Researcher: The surface this nanobody covers is a mostly helical face of a bacterial toxin, with hydrophobic and charged side chains close together.

The target sequence is: MTKLLRFTPAARADLAEIWDYTARNWDMDQADRYLDALHGICLSLAAGDTVSRPVDLRPGIRKARAGSHMAYVREGADTIDVIRILHQRQDVERHL

The starting nanobody is: EVQLVESGGGLVQAGGSLRLSCVASGITLGNGRQAWYRQPPGNERDWVATINRWFELYADSVKGRFTVSRDNAKNTLYLQMNSLEPEDTATYYCWDAKHRIWGQGTLVTVSS

Predicted complex (target, then binder):
Amino acid sequence: MTKLLRFTPAARADLAEIWDYTARNWDMDQADRYLDALHGICLSLAAGDTVSRPVDLRPGIRKARAGSHMAYVREGADTIDVIRILHQRQDVERHL
Amino acid sequence: EVQLVESGGGLVQAGGSLRLSCVASGITLGNGRQAWYRQPPGNERDWVATINRWFELYADSVKGRFTVSRDNAKNTLYLQMNSLEPEDTATYYCWDAKHRIWGQGTLVTVSS
Repeated sequence: MTKLLRFTPAARADLAEIWDYTARNWDMDQADRYLDALHGICLSLAAGDTVSRPVDLRPGIRKARAGSHMAYVREGADTIDVIRILHQRQDVERHL
Repeated sequence: EVQLVESGGGLVQAGGSLRLSCVASGITLGNGRQAWYRQPPGNERDWVATINRWFELYADSVKGRFTVSRDNAKNTLYLQMNSLEPEDTATYYCWDAKHRIWGQGTLVTVSS
């Protein structure tokens, strides 16, 4: 069965920042469409239709590519909690 | 026919509160982007607040005093306005981004 998809306050703050950046650099319609696409990928994770990978040094956290971003999630028996949504370049660079 | 209808405006004393409603028909608000705008007498329409599936955003002039919310069971957008000031006097409009439609407006008058 599809797991319950939830977004933490931090993930919702990440989405607000992504929306604002996209709207400023392109337009609001594209920002809406991009967030819809990010949401669709998260729904696919909750349905078990998308591959996620473990995150080194963060037991219990998994990641999956979502457009130009990475979704970081905690997967429970009945839930998928999106913890963060960070730009793919940030994840690859890993400047800490 | 696609329609947004605002209500809940009226005369209120400074420091008071009002809750505005915007009922949609012919469309479903869902988790789309909707907004409240206001037009003070003799001025342009100013953005007040935005809601979508993920977050709410507010103009600096209303942060901490106004709250936008949505009840999808009633297909209704709300604006809770607290600590009202005379500068909040305006006709308030709701707007749906997907269909690019405006409501008819509801007048809010805040007396000193």

Numbering runs sequentially along each chain, with no antibody scheme. How do they meet?

Modeller: In the binder's CDR2, W54 and F55 cover a patch made of target F7, L15, A16, W19, L35 and H39, and R53 hydrogen-bonds to that H39. Binder R33 in CDR1 and R100 in CDR3 form salt bridges with target D32 and D29, respectively. All structures and binding changes here are computed, not measured. Each mutant is compared with the reference, the best design so far.

Researcher: What does R53H do?

Modeller: Predicted affinity is about level. Arginine lies against target H39 and hydrogen-bonds to it, whereas histidine only grazes target R12 and H39. That bond seems dispensable here. The reference stays.

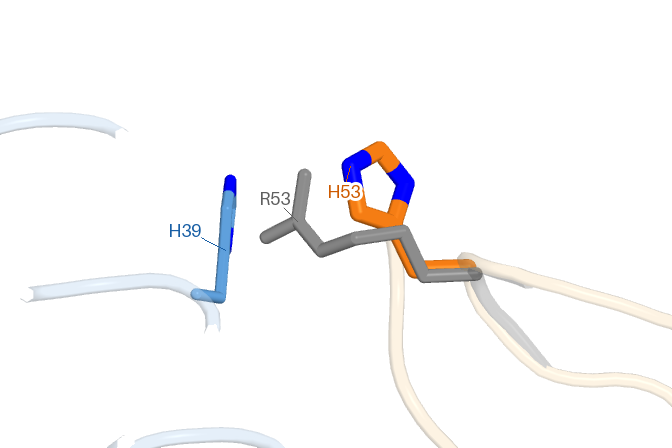
R53H beside target H39, with the old side chain gray, the new one orange and target residues blue. Throughout, dashed lines are the polar contacts of just the one model drawn; some don't hold up in repeat predictions, and the text doesn't count them.

Researcher: And R33L, in CDR1?

Modeller: It lowers predicted affinity. Besides pairing with target D32, arginine rests against target W19 and M28. Leucine cannot pair with an acid, and the mutant has no reliable placement, so its contacts are unknown.

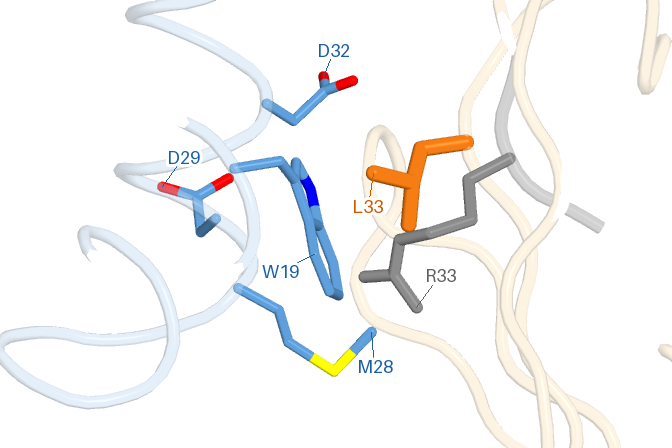
R33L with target W19, M28, D29 and D32.

Researcher: What about R33N?

Modeller: Predicted affinity is essentially unchanged. Asparagine gives up the salt bridge and the contacts with target W19 and M28, but touches and hydrogen-bonds to target D32. A neutral polar partner for that acid appears sufficient. The reference still has arginine.

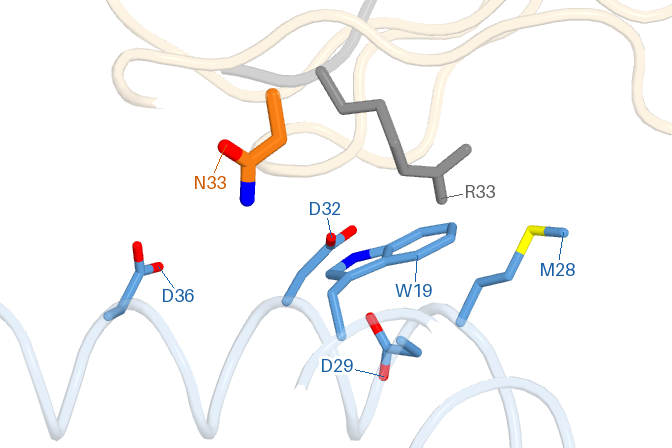
R33N with target W19, M28, D29, D32 and D36.

Researcher: How does R33V/F55M/R100H fare?

Modeller: Its predicted affinity is lower. It removes the arginines that pair with target D32 and D29, along with the ring lying over target L15, A16, W19 and L35. No dependable complex emerges, and the mutations' effects cannot be separated.

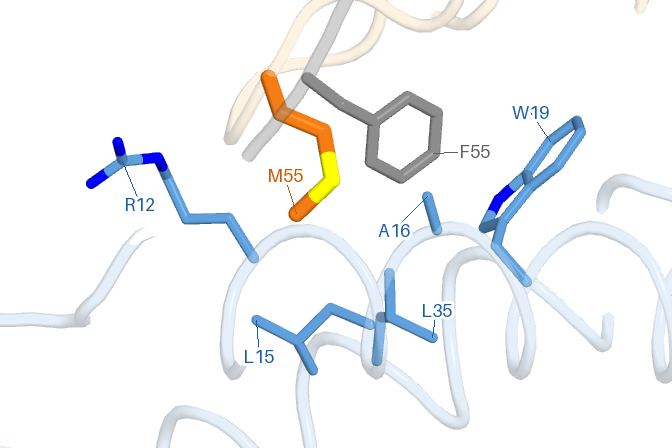
F55M with target R12, L15, A16, W19 and L35.

Researcher: What happens with W54Q, in CDR2?

Modeller: Predicted affinity falls. Tryptophan spans target F7, L15, L35 and H39 and makes a backbone hydrogen bond with target R12. The mutant's position is uncertain, but a smaller, polar glutamine is probably a poor cover for this largely hydrophobic patch.

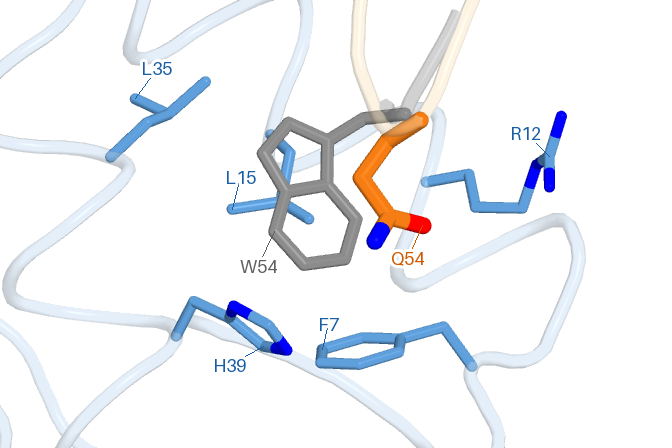
W54Q laid onto the earlier design's pose, with target F7, R12, L15, L35 and H39.

Researcher: And F55W next door?

Modeller: Predicted affinity is higher, making this the reference. Both rings contact target L15, A16, W19 and L35, so the list of partners does not explain the gain. The larger indole may simply bury more of the same surface.

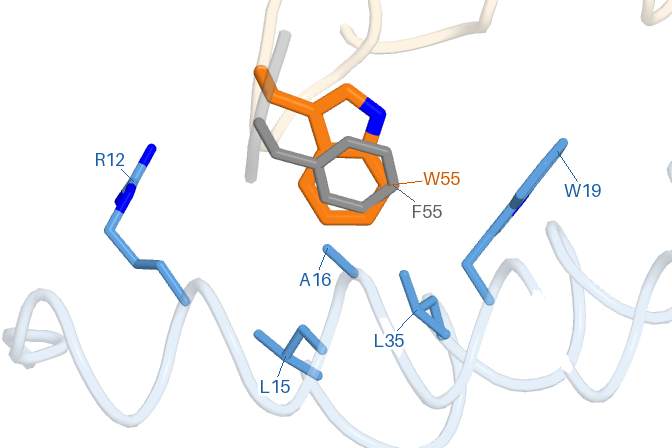
F55W with target R12, L15, A16, W19 and L35.

Researcher: What does W55I do from there?

Modeller: It gives lower predicted affinity. Isoleucine keeps target A16 and W19 but loses L15 and L35. Binder W54 also loses its backbone bond with target R12, although binder R33 gains a salt bridge with target D29. A short, branched side chain seems unable to span the patch, so tryptophan stays.

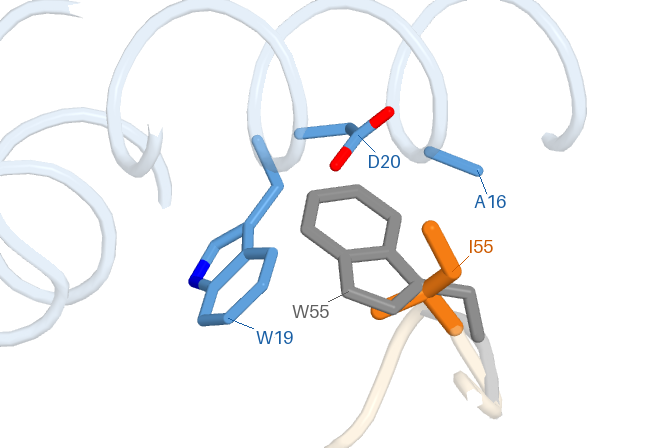
W55I with target A16, W19 and D20, the old binder laid onto the new pose.

Researcher: How about R33I?

Modeller: Predicted affinity is far lower. Arginine's contacts with target W19, M28 and D32 give way to an unsettled complex. As with leucine, the likely trouble is a nonpolar group beside an acid, since asparagine is tolerated here.

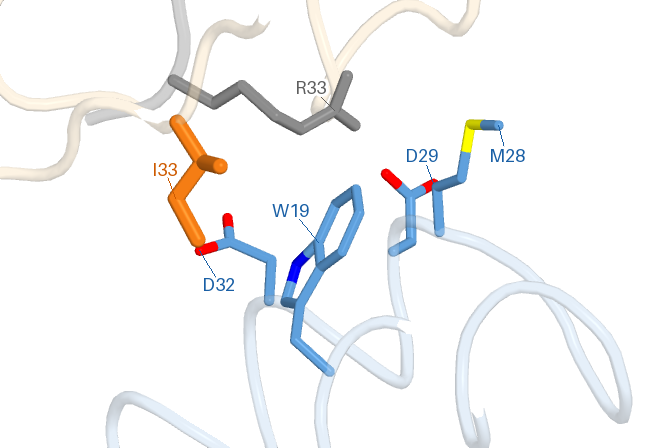
R33I with target W19, M28, D29 and D32.

Researcher: What about L57K, further along CDR2?

Modeller: Predicted affinity rises. Leucine has no steady contact with the target, while lysine forms a salt bridge with target D20. The gain plausibly comes from pairing an acid at the edge of the hydrophobic patch. The reference now carries F55W/L57K.

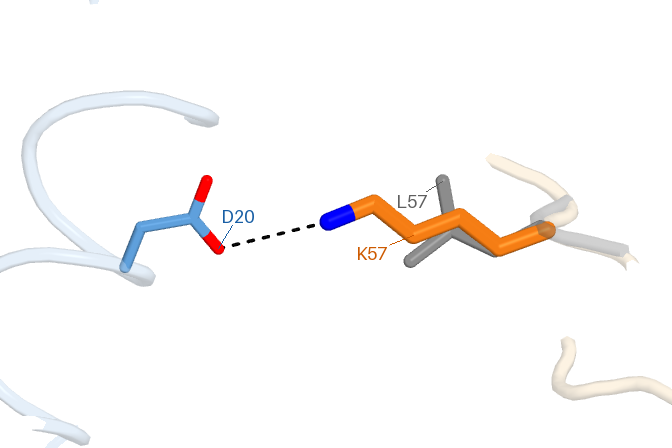
L57K with target D20.

Researcher: And R53K/W55F/R100Y together?

Modeller: That mutant has much lower predicted affinity. In the reference, binder R53 touches target H39, binder W55 covers the hydrophobic patch and binder R100 pairs with target D29. The mutant cannot be placed reliably, and no single mutation can be blamed.

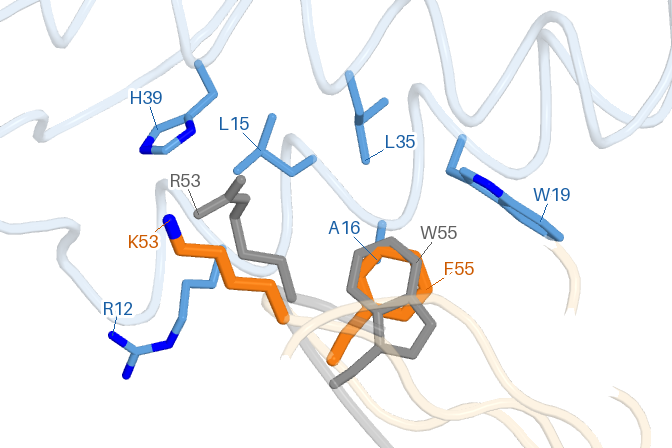
W55F and R53K with target R12, L15, A16, W19, L35 and H39.

Researcher: What does R53N do on its own?

Modeller: Predicted affinity drops sharply. Asparagine leaves target H39 and makes a backbone hydrogen bond with target R12. Meanwhile binder W54 loses its own bond to that residue, and binder W55 loses target L15. Since histidine is tolerated with little H39 contact, the disturbance of these aromatic neighbours is the likelier cause.

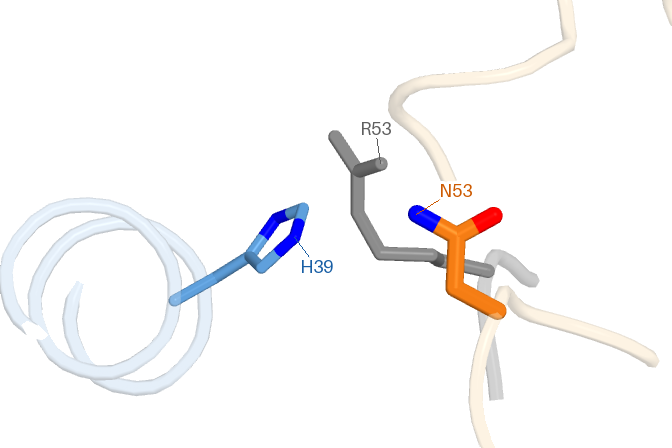
R53N with target H39.

Researcher: How does R33S/R53P/K57R compare?

Modeller: It has higher predicted affinity and becomes the reference. Serine only brushes target D32 and D36, giving up arginine's salt bridge and its contacts with target W19 and M28. Proline still touches target H39, and binder R57 keeps the bridge to target D20 while also lying against target W19.

The whole binder shifts, too. Its framework W47 meets target W19 and M28, its Y37 hydrogen-bonds to the backbone of target D29, and its R100 loses that acid. The new arrangement may account for the gain, but the credit belongs to the set.

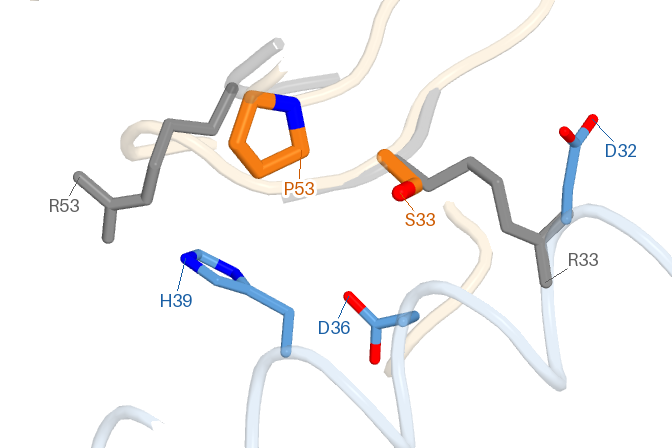
R33S and R53P with target D32, D36 and H39, the old binder laid onto the new pose.

Researcher: What if P53R puts the arginine back?

Modeller: Predicted affinity is far lower. Where proline just rests against target H39, arginine hydrogen-bonds to it and forms a salt bridge with target D36. But the binder shifts again. Its S33 gains hydrogen bonds with target D32 and its A97 meets target M28, while its Y37 and W47 lose the contacts just described. Those framework contacts may be worth more than the added polar bonds. Proline stays.

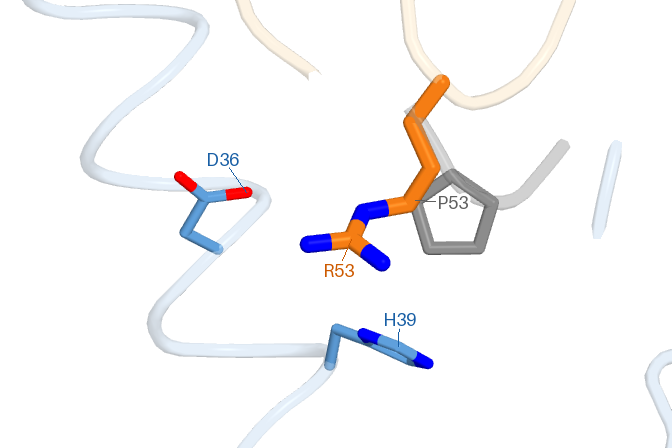
P53R with target D36 and H39.

Researcher: And S33N/P53Q/W55F?

Modeller: Predicted affinity goes up, and this is the new reference. Asparagine turns a glancing contact with target D32 into a hydrogen bond, and glutamine hydrogen-bonds to target H39. Phenylalanine reaches target L15 as well as A16, W19 and L35, whereas tryptophan misses L15 in the shifted pose. Binder R57 adds close contact with target D20, though binder Y37 loses its bond to target D29 and binder T50 loses target D32. None of the mutations is isolated, so this does not show that phenylalanine beats tryptophan.

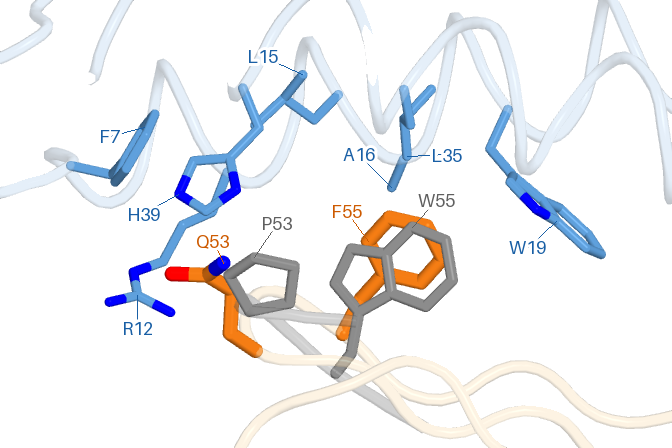
W55F and P53Q with target F7, R12, L15, A16, W19, L35 and H39.

Researcher: What is the effect of R57F?

Modeller: A large fall in predicted affinity. Arginine lies along target W19 and D20 and forms a salt bridge with the latter. The mutant has no trustworthy placement, but phenylalanine cannot supply that charge. Together with L57K, this suggests the position needs a cation.

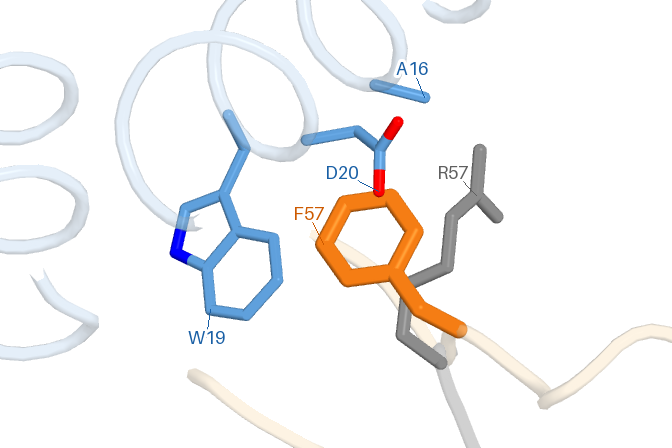
R57F with target A16, W19 and D20.

Researcher: What about N33F/F55Y/A97L?

Modeller: Predicted affinity is much lower. The mutant removes asparagine's hydrogen bond to target D32, adds a hydroxyl to the ring on the hydrophobic patch, and enlarges a CDR3 alanine that skims the same acid. Crowding or poorly matched polarity could contribute, but the complex is too uncertain to tell.

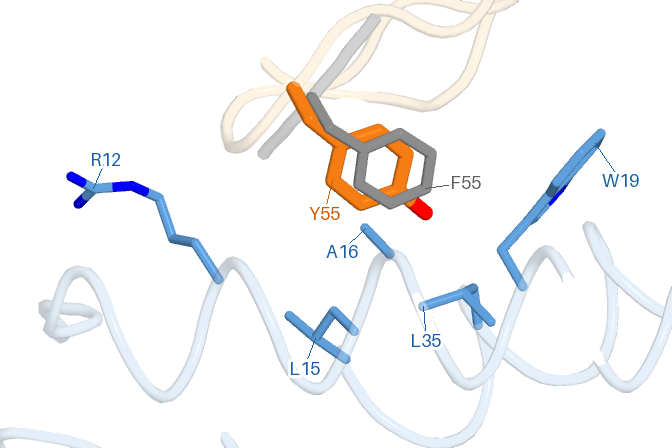
F55Y with target R12, L15, A16, W19 and L35.

Researcher: And T50D/R57N/R100N?

Modeller: It comes out far lower in predicted affinity, with no settled pose. The arginines pairing with target D20 and D29 are gone, and an acid replaces a CDR2 threonine that lightly touches target W19. Making the binder more negative probably suits this acid-bearing face poorly, though the individual effects are unknown.

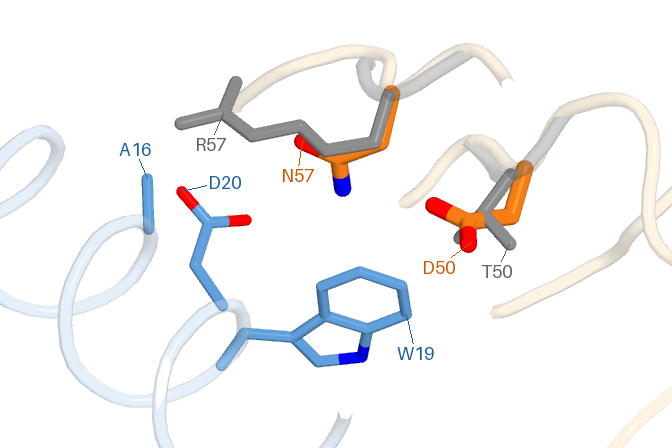
R57N and T50D laid onto the earlier design's pose, with target A16, W19 and D20.

Researcher: What does Q53R do?

Modeller: It lowers predicted affinity, so glutamine stays. Arginine keeps the hydrogen bond to target H39 and adds close contact with it. Elsewhere, binder N33 still touches target D32 but moves its hydrogen bond to target D36, and binder T50 settles against target W19. Binder W47 loses that W19, and binder F55 loses target L15. As with P53R, arginine's local gain seems to cost contacts elsewhere.

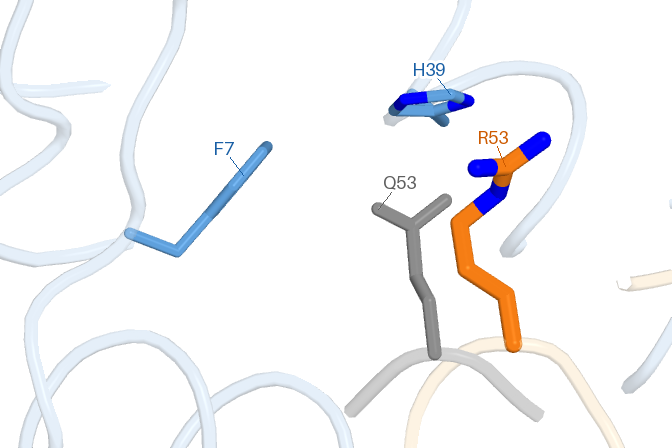
Q53R with target F7 and H39.

Researcher: Which design is best overall?

Modeller: The reference reached through S33N/P53Q/W55F. It differs from the start by R33N/R53Q/L57R, with phenylalanine back at position 55. Its predicted affinity is far higher than the start's, and its interface is modelled with confidence.

Its sequence is: EVQLVESGGGLVQAGGSLRLSCVASGITLGNGNQAWYRQPPGNERDWVATINQWFERYADSVKGRFTVSRDNAKNTLYLQMNSLEPEDTATYYCWDAKHRIWGQGTLVTVSS

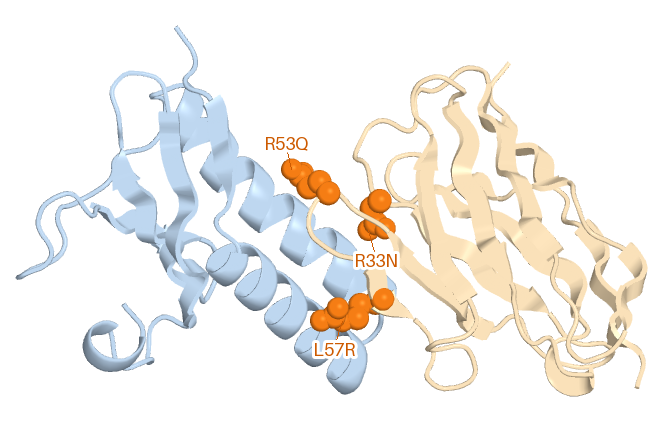
The whole final complex, with the target pale blue, the binder pale orange and the side chains that differ from the start shown as orange spheres.

Researcher: So what does this target want from a binder?

Modeller: The predictions favor an aromatic core with well-matched polar groups around it. Binder W54 covers target F7, R12, L15, L35 and H39, while phenylalanine or tryptophan at binder position 55 covers target L15, A16, W19 and L35. Framework W47 extends that cover over target W19 and M28.

At the rim, they favor lysine or arginine at binder position 57 for target D20, and a polar residue such as asparagine at binder position 33 for target D32. Glutamine at binder position 53 suits target H39 in the final pose. Binder R100 pairs with target D29, but it sits near the like charge of target R33 and is never mutated alone, so its value is less certain.

On the binder, the predictions argue against nonpolar residues at 33, glutamine at 54, isoleucine at 55 and losing the positive charge at 57. They also disfavor asparagine at 53, and arginine there once the framework is engaged. An extra polar bond appears to be a poor trade when it pulls the binder's aromatic side chains off the target.